How does a small protein cover a surface where aromatic and aliphatic side chains lie among charged ones? Burying nonpolar surface is favorable, but any polar group buried with it loses water and needs a new partner. That is the problem this site on an M23 family metallopeptidase from Chitinophagaceae poses for a 63-residue minibinder. All structures and binding outcomes here are computed, and none has been measured.

Target: MKFACTILLFLISGSILHAQTQSDYSIRELKNGSFTTDKTYIYALPFQKGKKVYLVQAYDSKFSHKGENALDFKVKEGTTICAAREGTVIAVRSDSDKGGLKPEHLSDGNFISIQHSDGSVAHYWHLKKDGVVVKVADKVVKGQVIGYSGNTGYSAFPHLHFEVVQNGNQVPTRFSTKKGIKYLRPSKKYLVP

Starting binder: MAYIKDPNKILTPEEREAVIKEVLEWAKRNGLPPVTEEDFKPYDLEYATLRHLVQLALYLATD

Structure prediction before any mutation:
Amino acid sequence: MKFACTILLFLISGSILHAQTQSDYSIRELKNGSFTTDKTYIYALPFQKGKKVYLVQAYDSKFSHKGENALDFKVKEGTTICAAREGTVIAVRSDSDKGGLKPEHLSDGNFISIQHSDGSVAHYWHLKKDGVVVKVADKVVKGQVIGYSGNTGYSAFPHLHFEVVQNGNQVPTRFSTKKGIKYLRPSKKYLVP
Amino acid sequence: MAYIKDPNKILTPEEREAVIKEVLEWAKRNGLPPVTEEDFKPYDLEYATLRHLVQLALYLATD
């Protein structure tokens, strides 16, 4: 009883795992906005205007190493995916129809990678087979349709995995939402303005 | 109950069963929509980690 309850509390409020202090710190800062003083870009939610999206993973410290700042959005397979920030497409894959939580599927994920003017790269993972509608070297604008979600690769359920890498590290990102500029939190829903 | 220190450790069958039960009790106590052990059965969890089970529980607990 205690371990799973402790782990869930750690994901929300803290506990027994090594990263308790970092998780509590990050969640508290994101919730009350005190961590938002940096000057990073303000991203669009990577979906069409009016979509309500639910987070099953956000920035937390339950992972064994610092800097894991990816987001997992619960969306149905085939959901339209939009560029969260303008940039140049530097890598794509859309030919896989395979997925599951097995080591053999680690290399089966469809994706789009977009490089931004500050050198950061956004990765959009688990896209459906033939669900990428851009190609390498394409210039994309913020909000442009770039593909469709799926469940390919190392994945248990339909979702979009989104991360931004800068200088070799996953970085937390702020998003424009209907209720203002936010760091997204797990178990919350957000409306795409 | 054994503590799992690394959320990315692949769970043994015994650990996985225990974690699922703990996550379901947590969800019930916190008023989340009902999730049962049966809801996990469609998923192949042989290589699941603590992280995967928590994510899956959150996924299953949303409408």

The binder's third helix supplies much of the starting interface, helped by nearby loops. Every replacement is in the binder, and each mutant is compared with the parent, the best design so far.

## Mutant 1

Does Y3F, in the binder's opening loop, matter? Predicted binding is about the same. The tyrosine has no lasting contact with the target, and the phenylalanine only grazes target F3, so the hydroxyl seems to contribute little. The parent stays.

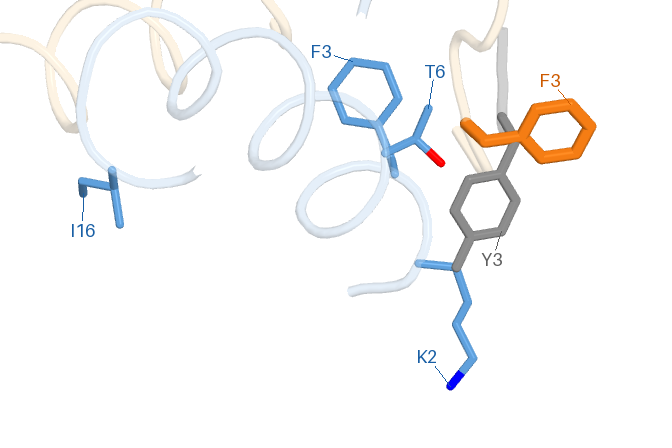
Y3F near target K2, F3, T6 and I16, with the old side chain gray, the new one orange and target residues blue, as in all close-ups. Only one of the repeated predictions is pictured each time, with dashes for its possible hydrogen bonds; the text goes by what most predictions agree on, which may be fewer bonds.

## Mutant 2

What does L58K do in helix 3? It is predicted to bind more weakly, and is dropped. The leucine rests against target V56, whereas the lysine mutant has no reliable placement on the target. A charged tip probably suits this nonpolar neighbor poorly.

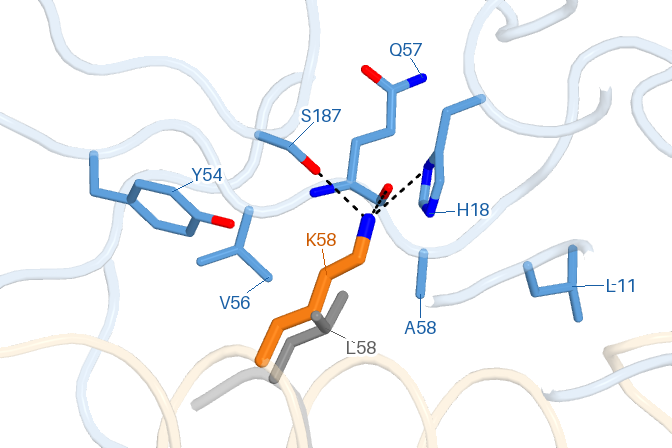
L58K with target Y54, V56, Q57 and S187.

## Mutant 3

How does T62D, just past helix 3, fare? It is expected to help, and becomes the parent. The threonine lies against target Y54 and hydrogen-bonds to K74. Aspartate keeps the Y54 contact and forms salt bridges with target K74 and K189, so matching their positive charge is the likely benefit. The binder also shifts, bringing its V23 and W26 onto target F63.

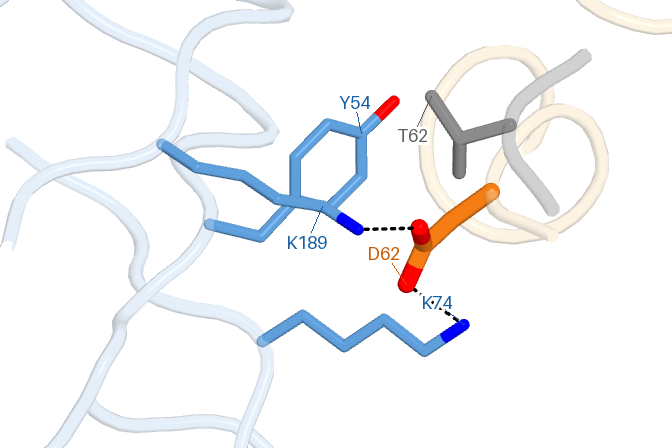
T62D with target Y54, K74 and K189.

## Mutant 4

What follows from R29Q + Y47R + D62P? The mutant scores far below the parent and is discarded. No dependable complex emerges, so only the old contacts offer clues. R29Q removes a charge close to the like charge of target K62, but Y47R puts a new one where the tyrosine lay against target K102 and P103. Proline at 62 cannot form the salt bridges. These effects cannot be separated.

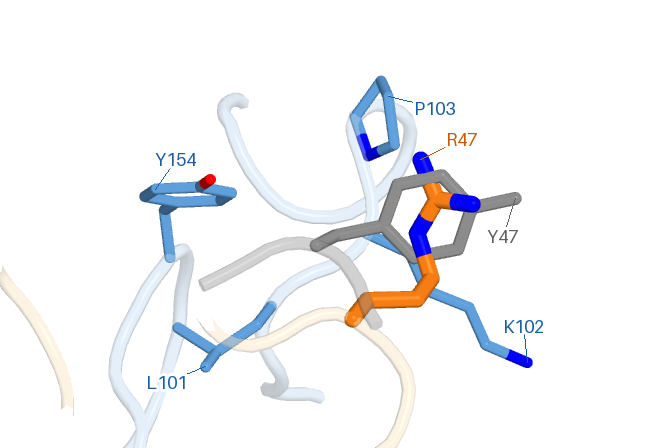
Y47R with target L101, K102, P103 and Y154.

## Mutant 5

Does H52D in helix 3 make a difference? It scores about level with the parent, which is retained. Both side chains lie against target L101 and Y154, and aspartate adds a hydrogen bond to Y154. The binder shifts, however, losing backbone hydrogen bonds from its I4 to target H65 and its Y47 to target Y154. Gains and losses may cancel.

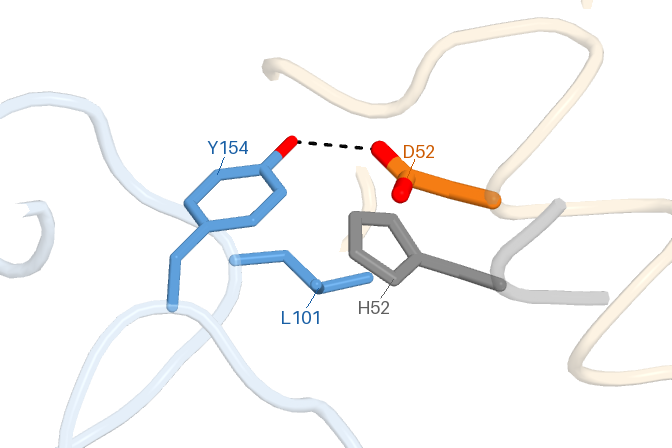
H52D with target L101 and Y154.

## Mutant 6

What about V23L + L58F + D62S? Together they are expected to hurt, and none is kept. In helix 1, leucine at 23 loses the valine's contact with target F63. Phenylalanine at 58 spreads from target V56 to Q57, A58, Y59 and S187, while serine at 62 offers a hydrogen bond to K74 in place of the salt bridges. The losses may outweigh the ring's broader contact.

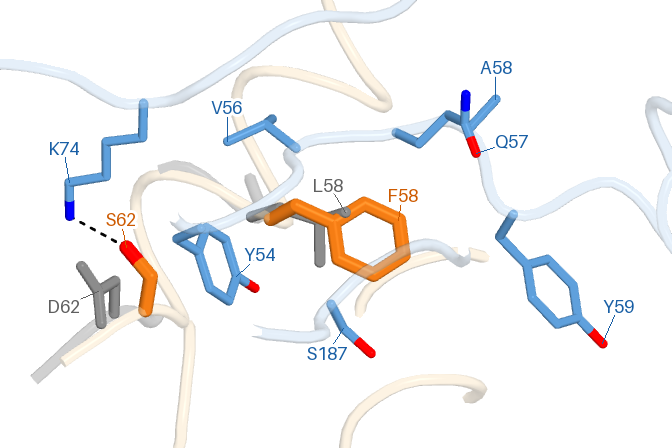
L58F and D62S with target Y54, V56, Q57, Y59, K74 and S187.

## Mutant 7

How does I4V + I10P + L58Y compare? It is predicted to bind much more weakly, so the parent stands. Beforehand, binder I4 makes a backbone hydrogen bond to target H65, I10 brushes target Y154, and L58 meets target Y54 and V56. Afterward, the binder's position is uncertain. Proline could distort the opening loop, but no single replacement can be blamed.

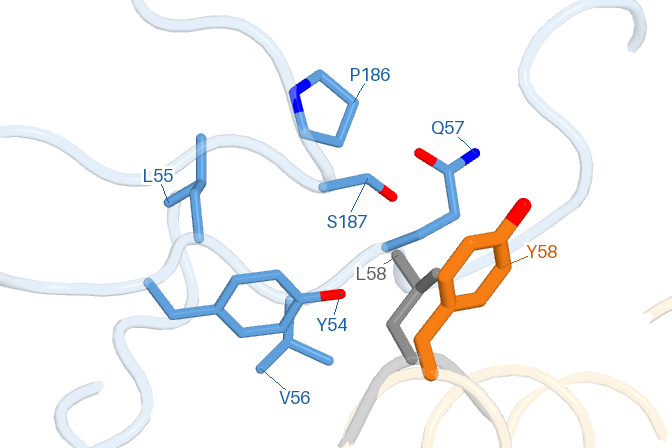
L58Y with target Y54, V56, P186 and S187.

## Mutant 8

What happens with H52D + Q55K + L56I, all in helix 3? This mutant is predicted to bind more tightly, and all three replacements carry forward. Glutamine at 55 hydrogen-bonds to target D72; lysine makes a salt bridge there and still lies against target F157. Isoleucine at 56 extends the leucine's F157 contact to A156, and binder D52 again hydrogen-bonds to target Y154. Since H52D alone changes little, the gain probably needs one or both of its companions.

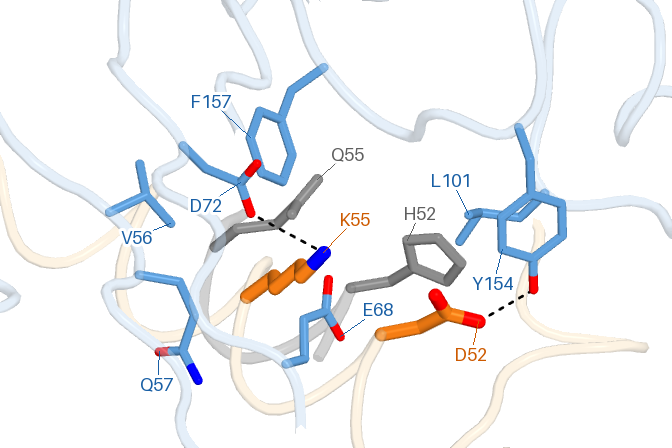
Q55K and H52D with target D72, L101, Y154 and F157.

## Mutant 9

Where does Y43F + Y47M + I56R land? It scores well below the parent and is set aside. In the parent, binder Y43 and I56 cover target A156, I56 also touches F157, and binder Y47 lies on target K102 and P103. The mutant cannot be placed with confidence. Arginine on a nonpolar patch is a plausible cause, as is losing the ring at 47.

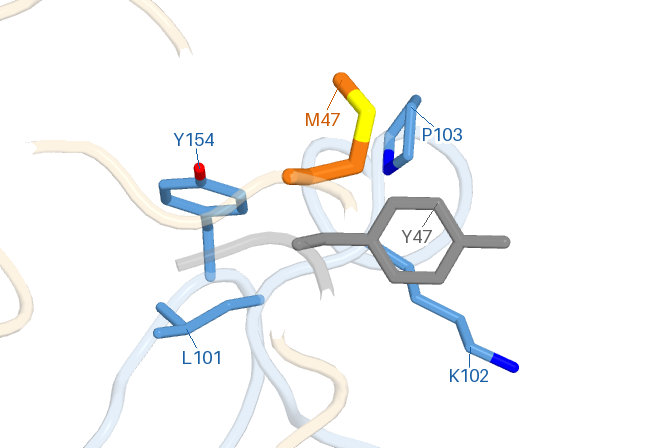
Y47M with target L101, K102, P103 and Y154.

## Mutant 10

What is the effect of Y43W + Y59I + D62V? Predicted binding is far weaker, and the parent remains. The model gives no trustworthy arrangement to inspect. Tryptophan adds bulk beside target A156, isoleucine removes the ring lying against target K74 and F157, and valine cannot pair with target K74 and K189. Any of these could contribute.

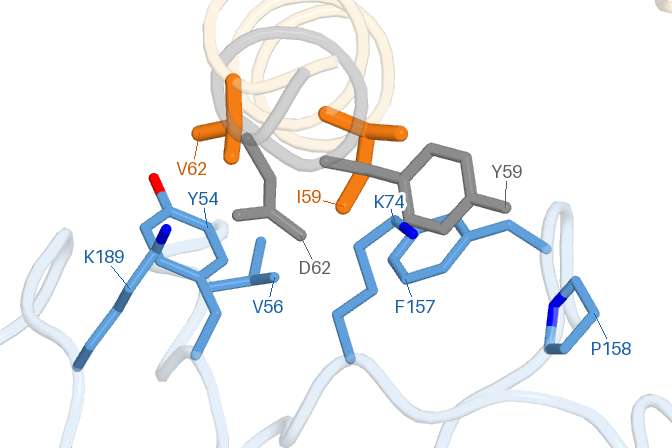
Y59I and D62V with target Y54, K74, F157 and K189.

## Mutant 11

How does the binder take L32I + L50A + R51Q? The set is expected to hurt and is not adopted. Position 32 loses a faint contact with target S187, and position 50 loses its contact with target C5. At 51, the salt bridge to target E68 becomes a hydrogen bond, plausibly a weaker link. New contacts from the binder's opening loop to target F63 and H65 apparently do not compensate.

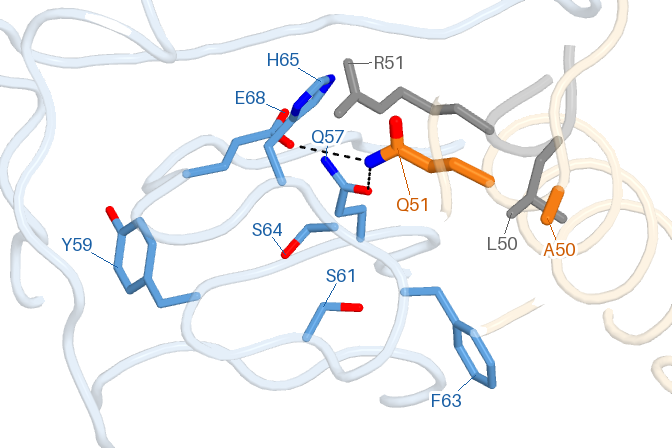
R51Q and L50A with target Q57, F63, H65 and E68.

## Mutant 12

What comes of D44L + K55P + D62W? The mutant falls far below the parent in the prediction and is dropped. Each replaced residue makes a salt bridge: binder D44 to target K102, K55 to D72, and D62 to K74 and K189. All lose their charge, and proline may also disrupt helix 3. Either could explain why no convincing complex results.

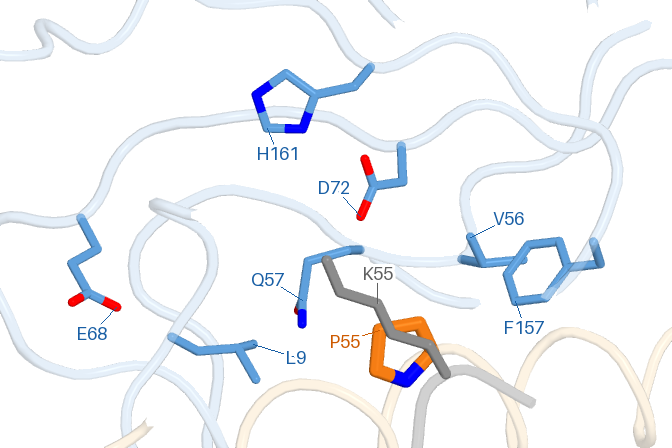
K55P with target Q57, D72 and F157.

## Mutant 13

Does A2I + E22K + D52R change things? It is expected to hurt greatly, so the parent is kept. Binder positions 2 and 22, previously free of lasting contacts, now meet target F3. Arginine at 52 stays against target L101 and Y154 but loses the hydrogen bond, and the bridge from binder D44 to target K102 disappears. Added positive charge near that lysine may be unfavorable, though it is not tested alone.

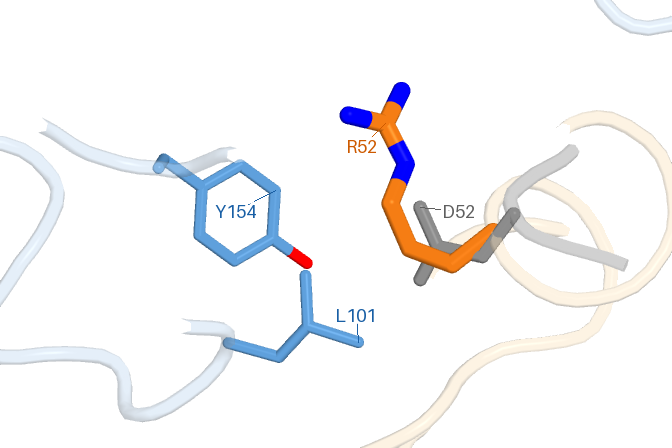
D52R with target L101 and Y154.

## Mutant 14

How does Y43F + A57M + L58Y perform? It scores above the parent and takes its place. Tyrosine at 58 keeps the leucine's backbone hydrogen bond to target Y54 and its contact with V56, and also reaches P186 and S187. Position 43 still rests on target A156, and 57 has no lasting target contact before or after. The wider coverage at 58 is a plausible cause, but is not isolated. Y43F and L58Y each appear earlier in much lower-scoring mutants, so a group's result need not apply to every member.

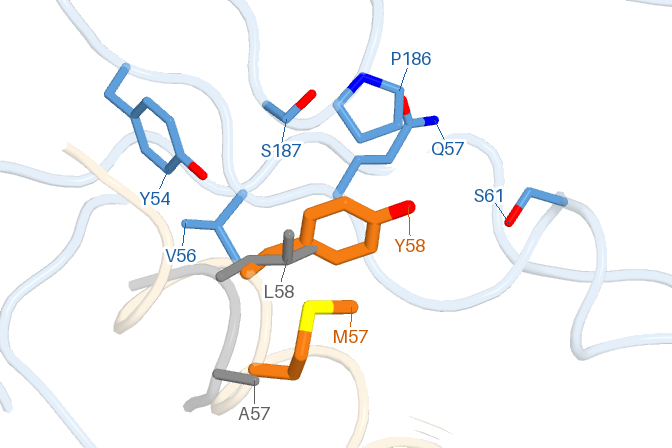
L58Y and A57M with target Y54, V56, P186 and S187.

## Mutant 15

What does F43W + V54M + Y58T bring? Binding is predicted to be much weaker, and the parent holds. Tryptophan adds a hydrogen bond to the backbone of target A156, and methionine at 54 settles against target Q57 and A58. Threonine at 58 hydrogen-bonds to the Q57 backbone but gives up target V56, P186 and S187, while binder I56 slips off target F157. The new hydrogen bonds seem a poor trade for that packing.

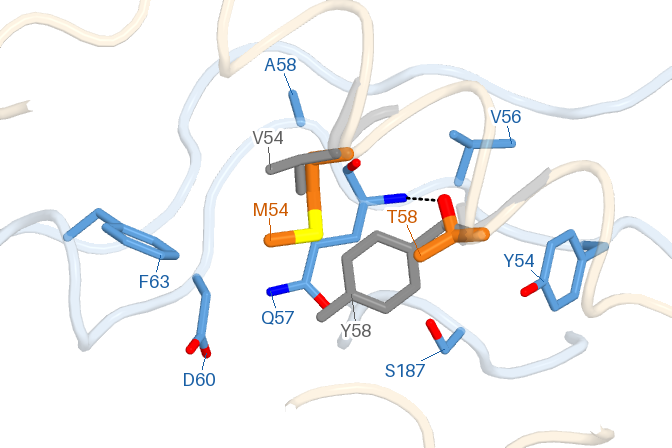
Y58T and V54M with target Y54, V56, Q57, A58 and S187.

## Mutant 16

How does V23R + D52Q + D62E turn out? It scores below the parent and is not kept. Arginine at 23 loses target F63, and glutamine at 52 loses the hydrogen bond to target Y154. Glutamate at 62 preserves the salt bridges to target K74 and K189, so the contacts point more toward the other two replacements, without proving it.

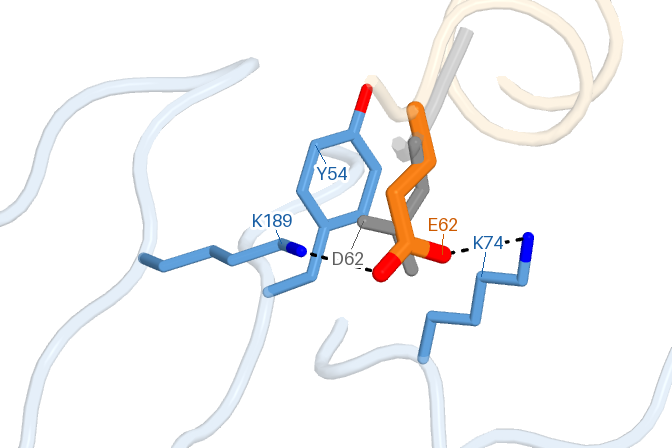
D62E with target Y54, K74 and K189.

## What the target wants

The best design is mutant 14, carrying Y43F + H52D + Q55K + L56I + A57M + L58Y + T62D. It is predicted to bind far more tightly than the starting binder, with a confidently modelled interface.

Final binder: MAYIKDPNKILTPEEREAVIKEVLEWAKRNGLPPVTEEDFKPFDLEYATLRDLVKIMYYLADD

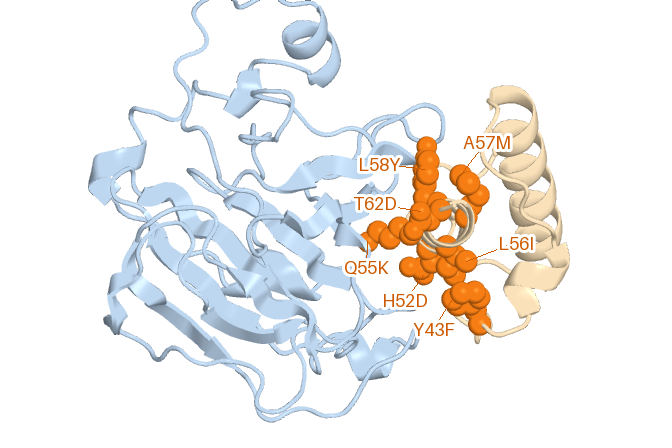
The final complex, with the target pale blue, the binder pale orange and side chains that differ from the start as orange spheres.

The predictions favor matched charges around helix 3. The clearest case is aspartate at binder position 62, facing target K74 and K189, because it helps as a lone replacement. With less certainty, they favor lysine at 55 against target D72 and accept aspartate at 52 beside target Y154.

They also favor keeping nonpolar surfaces covered. Binder F43 and I56 lie on target A156, while I56 and Y59 meet target F157. A tyrosine at 58 spans target V56, P186 and S187, binder Y47 lies against target K102 and P103, and binder V23 and W26 cover target F63.

The predictions argue against lysine at 58. From grouped replacements only, they also caution against losing the negative charge at 62, placing arginine at 23, 47, 52 or 56, putting proline in helix 3, and trading aromatic packing for extra hydrogen bonds.